# Design review: a minibinder for a cyanobacterial DUF3253 protein

An arginine stands out from a helix of the target, a DUF3253 domain-containing protein from Cyanophyceae, offering a binder both a charged tip and a long aliphatic stem. The binder here is a helical protein of 88 residues. Every structure and binding outcome below is a computational prediction, not a measurement.

Target sequence: MPDRALIRKTILEKVQQRGLDKTICPSEVARMLGGEEWRSLMDDVRSVGLDLVKQGHIEVTQQGNVVDIQTVKGPIRFRITQKGLKLFNKREQ

Starting binder: SLFALMALLGDVVDDLESPGGKLTVEEMINKLREVKRIVSETESKKELKMMLDHLLQTREEFKMANAPPEIMKEIDDTIKLAEERLKQ

Predicted complex (target, then binder):
């Protein structure tokens, strides 16, 4: 089972690749790491996503608007922030 | 592959949800036709099922973003193709 550190790394890599103006669907991370069992990882992906939001590294959006992942209903997306991009670039050095 | 399909659909969603979208309707249609090609070329029913699941979620996002009728038609056509192929 993918641990939380791998989930975090994968989220940051995918959102960084999309850039500041684009998003990913969180299920992409779950499907990359869990394959056919991706639904069983969704709670962990959302939990790690919330940690990243609290750290200011990503935003959760719906209809292009920043929303609260804990209260929103319906499809959401993850997007990197300037702070998250800066963190990722430091690790690449 | 599934991830290529998800990236193409994400490009369209991102543009539709952006107030100053950068893609023309024609450019969005071209991306959606590439998605349809990926579906038509995918032989694995397991992968097709995952593609269909994601297409249905994306259609909901298109509706919420008030996508133009041409865009809705393209994703509806691709969903129909995936459904037909899963029944074979």
């Amino acid at each position: 089972m993918p641990d939380r550190a791998l989930i975090r790394k994968t989220i940051l890599e995918k959102v960084q690749q999309r850039g500041l103006d684009k998003t990913i669907c969180p299920s992409e991370v779950a499907r990359m790491l869990g394959g056919e069992e991706w639904r069983s990882l969704m709670d962990d992906v959302r939990s790690v996503g919330l940690d990243l939001v609290k750290q200011g590294h990503i935003e959760v959006t719906q209809q292009g608007n920043v929303v609260d992942i804990q209260t929103v209903k319906g499809p959401i997306r993850f997007r990197i922030t300037q702070k998250g991009l800066k963190l990722f670039n430091k690790r690449e050095q | 592959s599934l991830f290529a399909l998800m990236a193409l659909l994400g490009d369209v969603v991102d543009d539709l949800e952006s107030p100053g979208g950068k893609l023309t309707v024609e450019e969005m249609i071209n991306k959606l036709r590439e998605v349809k090609r990926i579906v038509s070329e995918t032989e694995s029913k397991k992968e097709l099922k995952m593609m269909l699941d994601h297409l249905l979620q994306t259609r909901e996002e298109f509706k919420m973003a008030n996508a133009p009728p041409e865009i809705m038609k393209e994703i509806d056509d691709t969903i129909k193709l995936a459904e037909e192929r899963l029944k074979q």

That arginine is the target's Arg31. On binder helix 1, Phe3 and Met6 lie against it and target Glu28, while Asp14 meets target Arg18, Lys22 and Thr23. On binder helix 3, Lys46, Asp53 and Glu61 form salt bridges with target Glu36, Arg39 and Arg77, respectively. Each candidate is built on the current lead, initially this starting design, and compared with it.

## Helix 1 and the Arg31 patch

Predicted affinity following F3W/V13A/E17M turns out about unchanged. Binder Trp3 covers target Glu28, Arg31 and Met32 as phenylalanine does. Binder Ala13 hardly reaches target Arg77, which valine rests against, and Met17 stays on target Gln63 but lacks glutamate's hydrogen bonds to it and the Gly64 backbone. The swaps may be individually harmless or may offset each other, and none is kept.

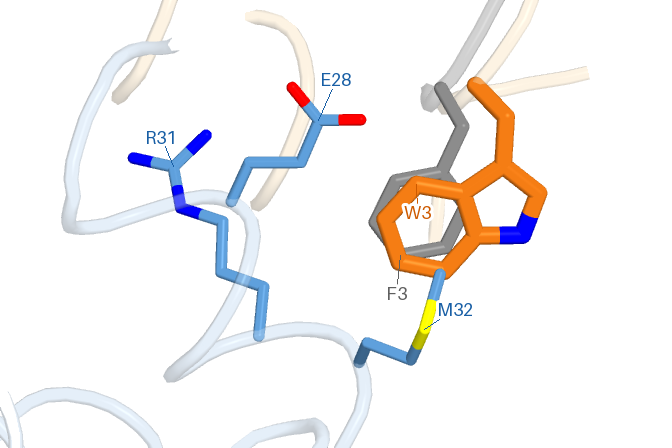
F3W beside target Glu28, Arg31 and Met32, with the old side chain gray, the new one orange and target residues blue. Here and below, any dashes link polar atoms that lie close in one sampled model; only those that persist from model to model count as bonds in the text.

The modelled interaction made by the M6Q/Q57E/E83K variant loses strength against the current lead. Binder Gln6 keeps target Glu28 but loses Arg31, and binder Phe3 slips off both. Position 57 on helix 3 leaves target Pro75 for a hydrogen bond to Ser27 and a salt bridge with Arg31. Position 83 on helix 4 has no stable contact either way. Loosened packing is a plausible cause, though this candidate cannot separate the swaps.

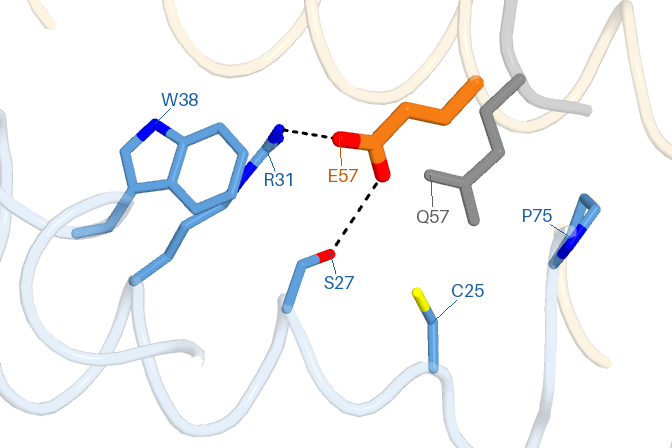
Q57E among target Ser27, Arg31 and Pro75.

## Around target Pro75 and Arg77

With E61F, the binder is predicted to bind the target less readily. Phenylalanine on helix 3 spreads over target Cys25, Pro75, Ile76 and Arg77, but forfeits glutamate's salt bridge with Arg77. Binder Phe3 and Met6 also lose target Arg31. The broader packing apparently cannot repay these losses.

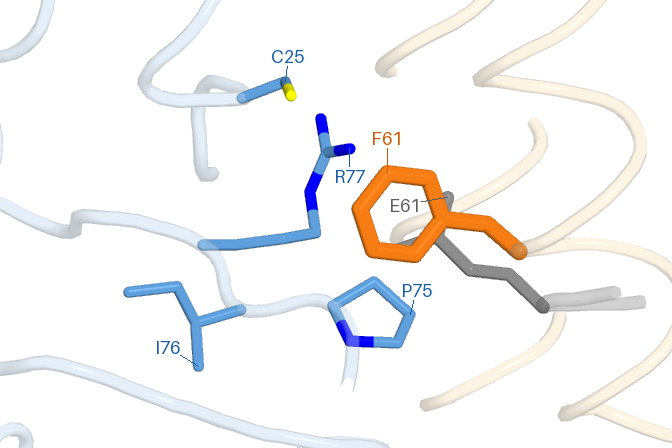
E61F against target Cys25, Pro75, Ile76 and Arg77.

G10S is worth a look, because it improves predicted binding. Glycine on helix 1 only grazes target Arg18 and Arg77, whereas serine hydrogen-bonds to Arg77. Target Pro75 also exchanges binder Gln57 for Met64 as a packing partner. The new bond probably helps, and replacing a flexible glycine may steady the helix. This candidate becomes the current lead.

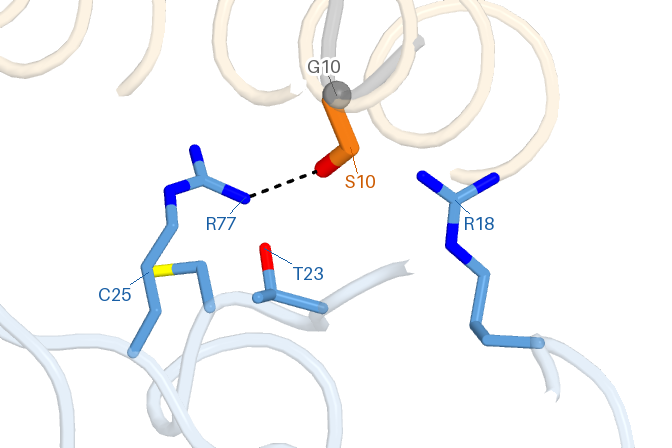
G10S near target Arg18, Thr23, Cys25 and Arg77.

## Across the face, from Glu28 to Arg77

Computed affinity following M6R/M50D/E61T turns out far lower. Binder Arg6 puts a positive charge beside target Arg31, and binder Phe3 loses its whole patch. On helix 3, Asp50 replaces a backbone hydrogen bond to target Arg31 with a salt bridge, while Thr61 loses target Arg77 and scarcely reaches Pro75. Both charge repulsion and the missing Arg77 pairing could contribute.

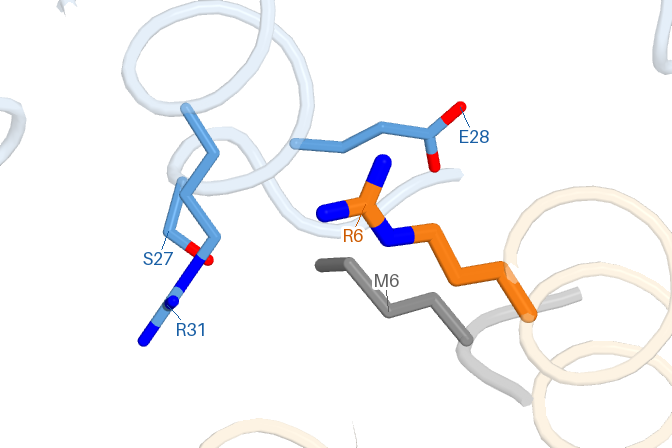
M6R beside target Ser27, Glu28 and Arg31.

The predicted interaction made by the M6Q variant loses much strength against the current lead. Glutamine still touches target Glu28 but not Arg31. Binder Phe3 comes off both, and binder Asp11 loses its salt bridge with target Lys22. Since glutamine is close to methionine in size, the likely problem is polarity: methionine seems to form a nonpolar unit with Phe3 over the stems of the target's charged side chains.

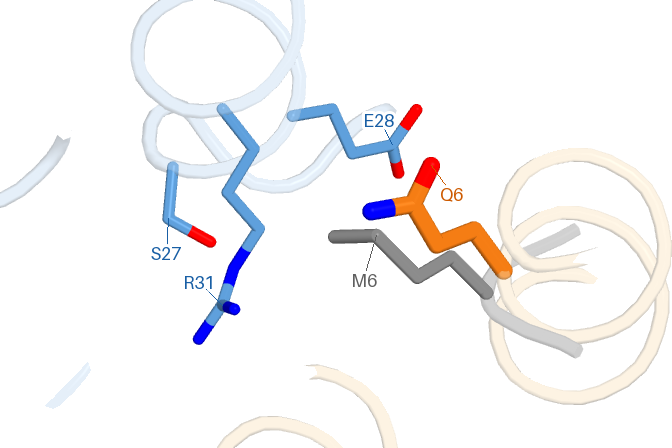
M6Q with target Ser27, Glu28 and Arg31.

Given E61F, this time alongside Ser10, the binder is expected to bind far less readily. The ring again trades the salt bridge with target Arg77 for wider packing. Binder Phe3 leaves target Glu28 and Arg31, and binder His54 leaves target Cys25. A loss in both backgrounds suggests that charge matters more here than covered surface.

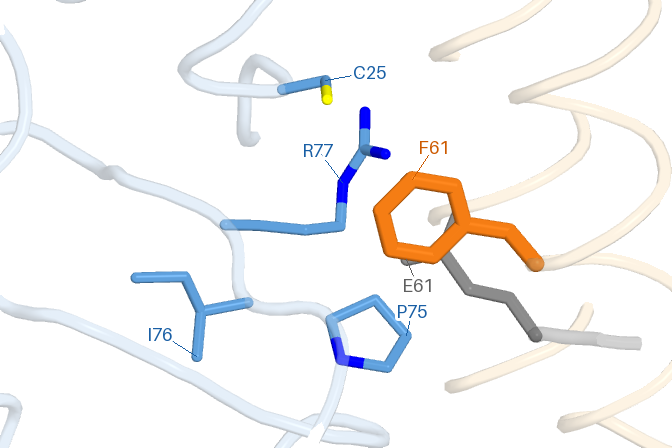
E61F amid target Cys25, Pro75, Ile76 and Arg77.

## The first turns of helix 1

F3D merits a look, because it impairs modelled binding. Aspartate abandons target Glu28, Arg31 and Met32 and only brushes Lys14, while binder Met6 loses target Arg31. A short acid probably cannot cover this patch, and Glu28 may repel it.

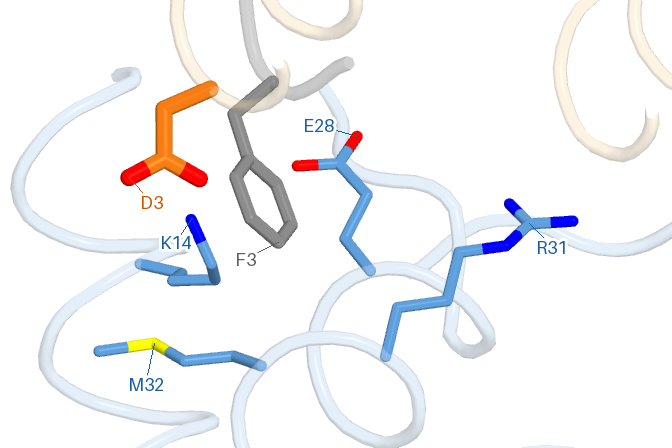
F3D with target Lys14, Glu28, Arg31 and Met32.

Predicted affinity following M6Q/S10G/H54N turns out far lower. Binder Gln6 and Phe3 again lose target Arg31. Binder Gly10 gives up the bond to target Arg77 and makes a backbone hydrogen bond to Arg18, while Asn54 on helix 3 trades packing against target Cys25 for a hydrogen bond to Arg31. M6Q alone is costly and S10G undoes a gain, so the effect of H54N remains unknown.

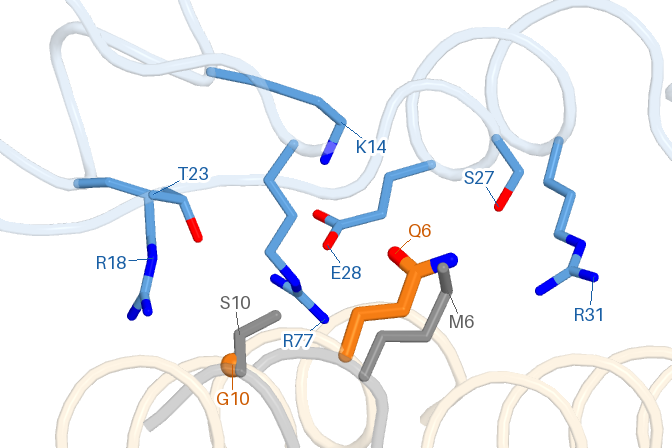
M6Q/S10G near target Arg18, Glu28, Arg31 and Arg77.

The computed interaction made by the F3L variant loses strength against the current lead. Leucine retains target Glu28 and Met32 but misses Arg31, and binder Asp11 parts from target Lys22. Hydrophobicity alone seems insufficient. Taken with the aspartate and tryptophan results, this points to a broad aromatic ring at binder position 3.

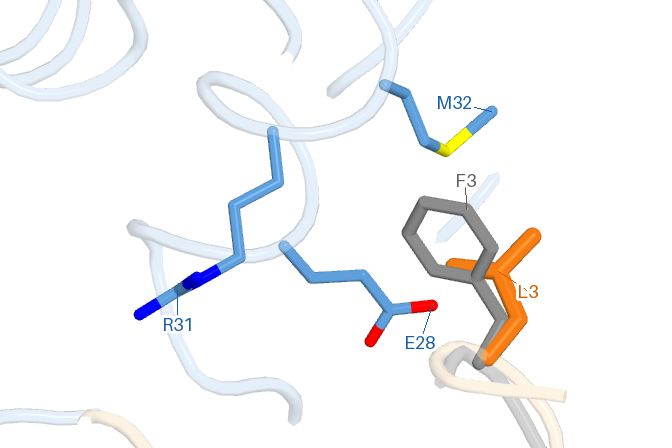
F3L against target Glu28, Arg31 and Met32.

## Target Trp38 and Arg39

Carrying D53W, the binder is predicted to bind less readily. Tryptophan on helix 3 settles against target Ser27 and Trp38 at the cost of the salt bridge with Arg39. Binder Leu2 gains target Arg31, but binder Asp11 and Met64 lose target Lys22 and Pro75, respectively. As at position 61, a ring appears a poor substitute for an acid facing arginine.

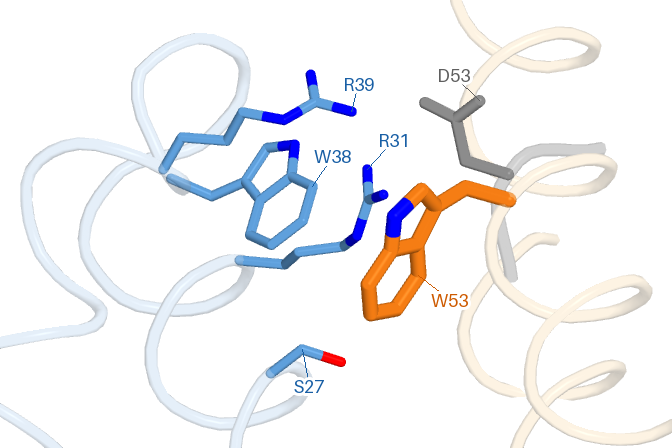
D53W among target Ser27, Arg31, Trp38 and Arg39.

## The Thr23 loop and the interface edges

M6L/D14Q/E61D deserves a look, because it severely impairs predicted binding. The swaps alter the binder's partners for target Arg31, the Thr23 loop and Arg77 at once. The binder cannot be placed reliably, so there are no new contacts to explain the result.

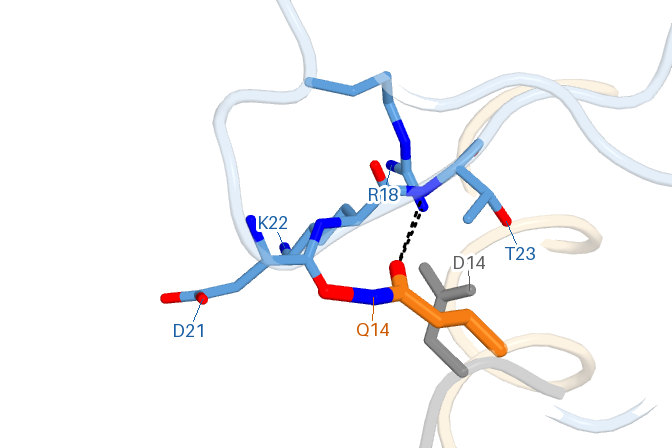
D14Q near target Arg18, Asp21, Lys22 and Thr23.

Modelled affinity following D14G turns out far lower, again without a dependable binding geometry. In the current lead, binder Asp14 pairs with target Arg18, nestles against Lys22 and Thr23, and hydrogen-bonds to both the backbone and side chain of Thr23. Glycine has no side chain to do this, which suggests that the aspartate anchors the interface.

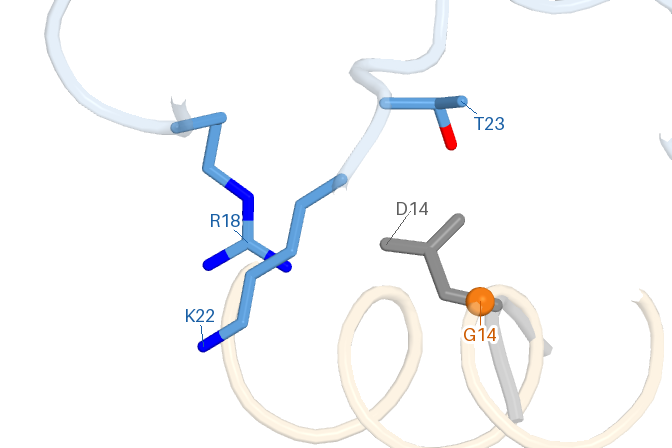
D14G beside target Arg18, Lys22 and Thr23.

The predicted interaction made by the L2E/E17Q/M64L variant gains a great deal of strength over the current lead. Binder Glu2 forms a salt bridge with target Arg31, which leucine only skims. Binder Gln17 keeps the packing against target Gln63, and Leu64 on helix 3 holds target Pro75 while releasing Gln63. Binder Ala65 gains a backbone hydrogen bond to Gln63, and binder Met50 now lies against target Arg31 and Trp38, although binder Asp11 loses target Lys22. The new salt bridge is an attractive explanation, but no swap is tested alone. All three are carried forward in the current lead.

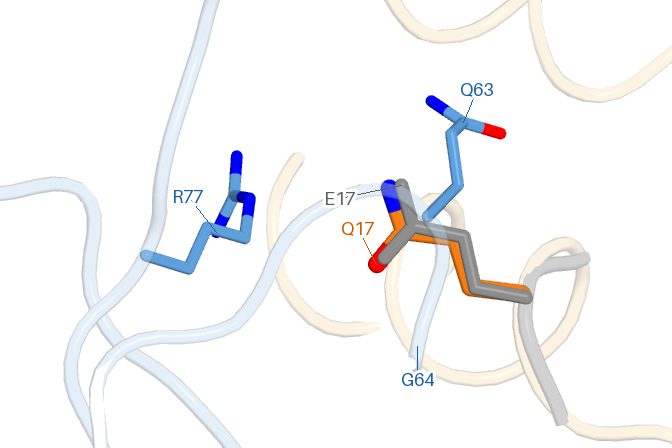
E17Q with target Gln63, Gly64 and Arg77.

With D14E, the binder is expected to bind far less readily. Glutamate makes the same kinds of contact as aspartate with target Arg18, Lys22 and Thr23, and binder Asp11 even regains Lys22. The contacts do not explain the loss, though the extra methylene may strain the fit.

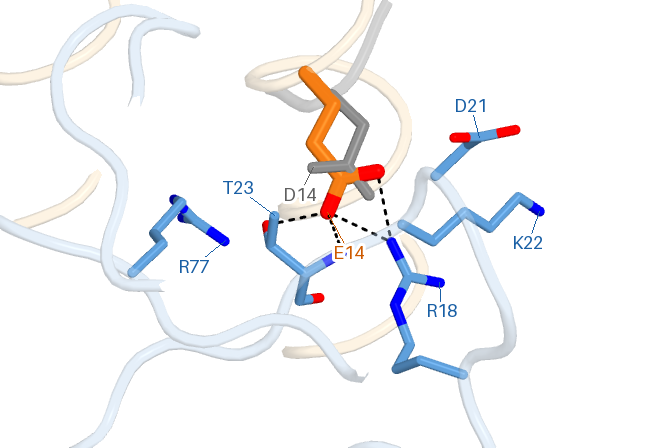
D14E near target Arg18, Lys22 and Thr23.

## Where both helices meet Arg31

M6Q/M50E/D53E is worth a look, because it greatly impairs computed binding. Binder Gln6 and Phe3 lose target Arg31 once more. Binder Glu50 sheds methionine's packing against target Arg31, Glu36 and Trp38, along with the backbone hydrogen bond. Binder Glu53 bridges to target Arg31 as well as Arg39, and binder His54 shifts from target Cys25 to Arg31. M6Q could account for the drop by itself, leaving the other swaps unresolved.

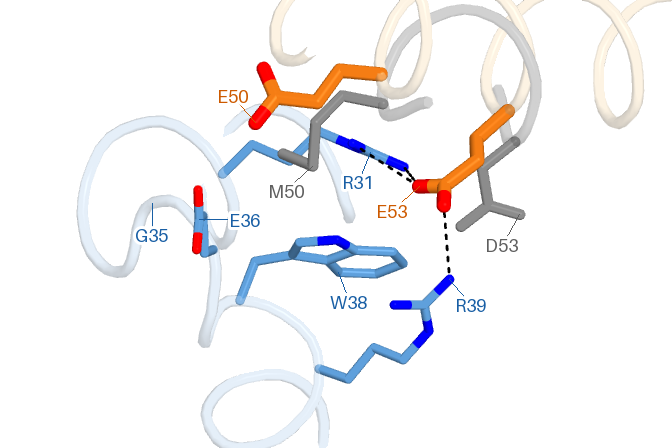
M50E/D53E among target Arg31, Glu36, Trp38 and Arg39.

## The whole interface

The best design is the starting binder with L2E/G10S/E17Q/M64L. It is predicted to bind far better than the start, through a confidently modelled interface.

Final binder: SEFALMALLSDVVDDLQSPGGKLTVEEMINKLREVKRIVSETESKKELKMMLDHLLQTREEFKLANAPPEIMKEIDDTIKLAEERLKQ

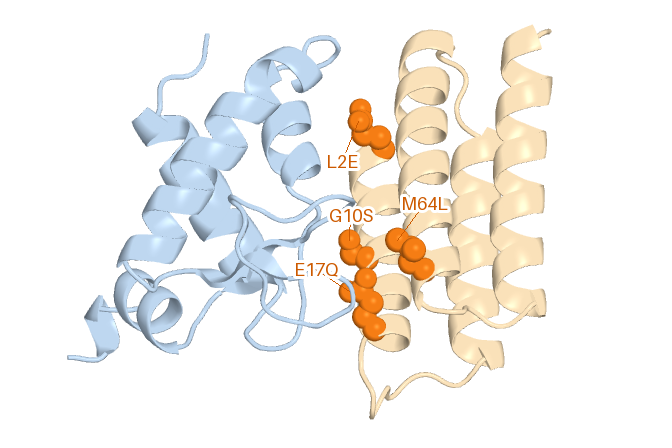
The final complex, with the target pale blue, the binder pale orange and side chains that differ from the start as orange spheres.

On binder helix 1, the predictions favor aspartate specifically at position 14, facing target Arg18 and Thr23, and serine at 10, bonding to target Arg77. They favor an aromatic ring at 3 and methionine at 6 to cover target Glu28 and Arg31. On helix 3, they favor Asp53 and Glu61 opposite target Arg39 and Arg77. Binder Glu2, Gln17 and Leu64 are supported as a set, while Met50 packs well but is never varied alone.

The predictions argue against removing or lengthening the side chain at 14, making position 6 polar, dropping the ring at 3, and trading the acids at 53 or 61 for aromatic bulk.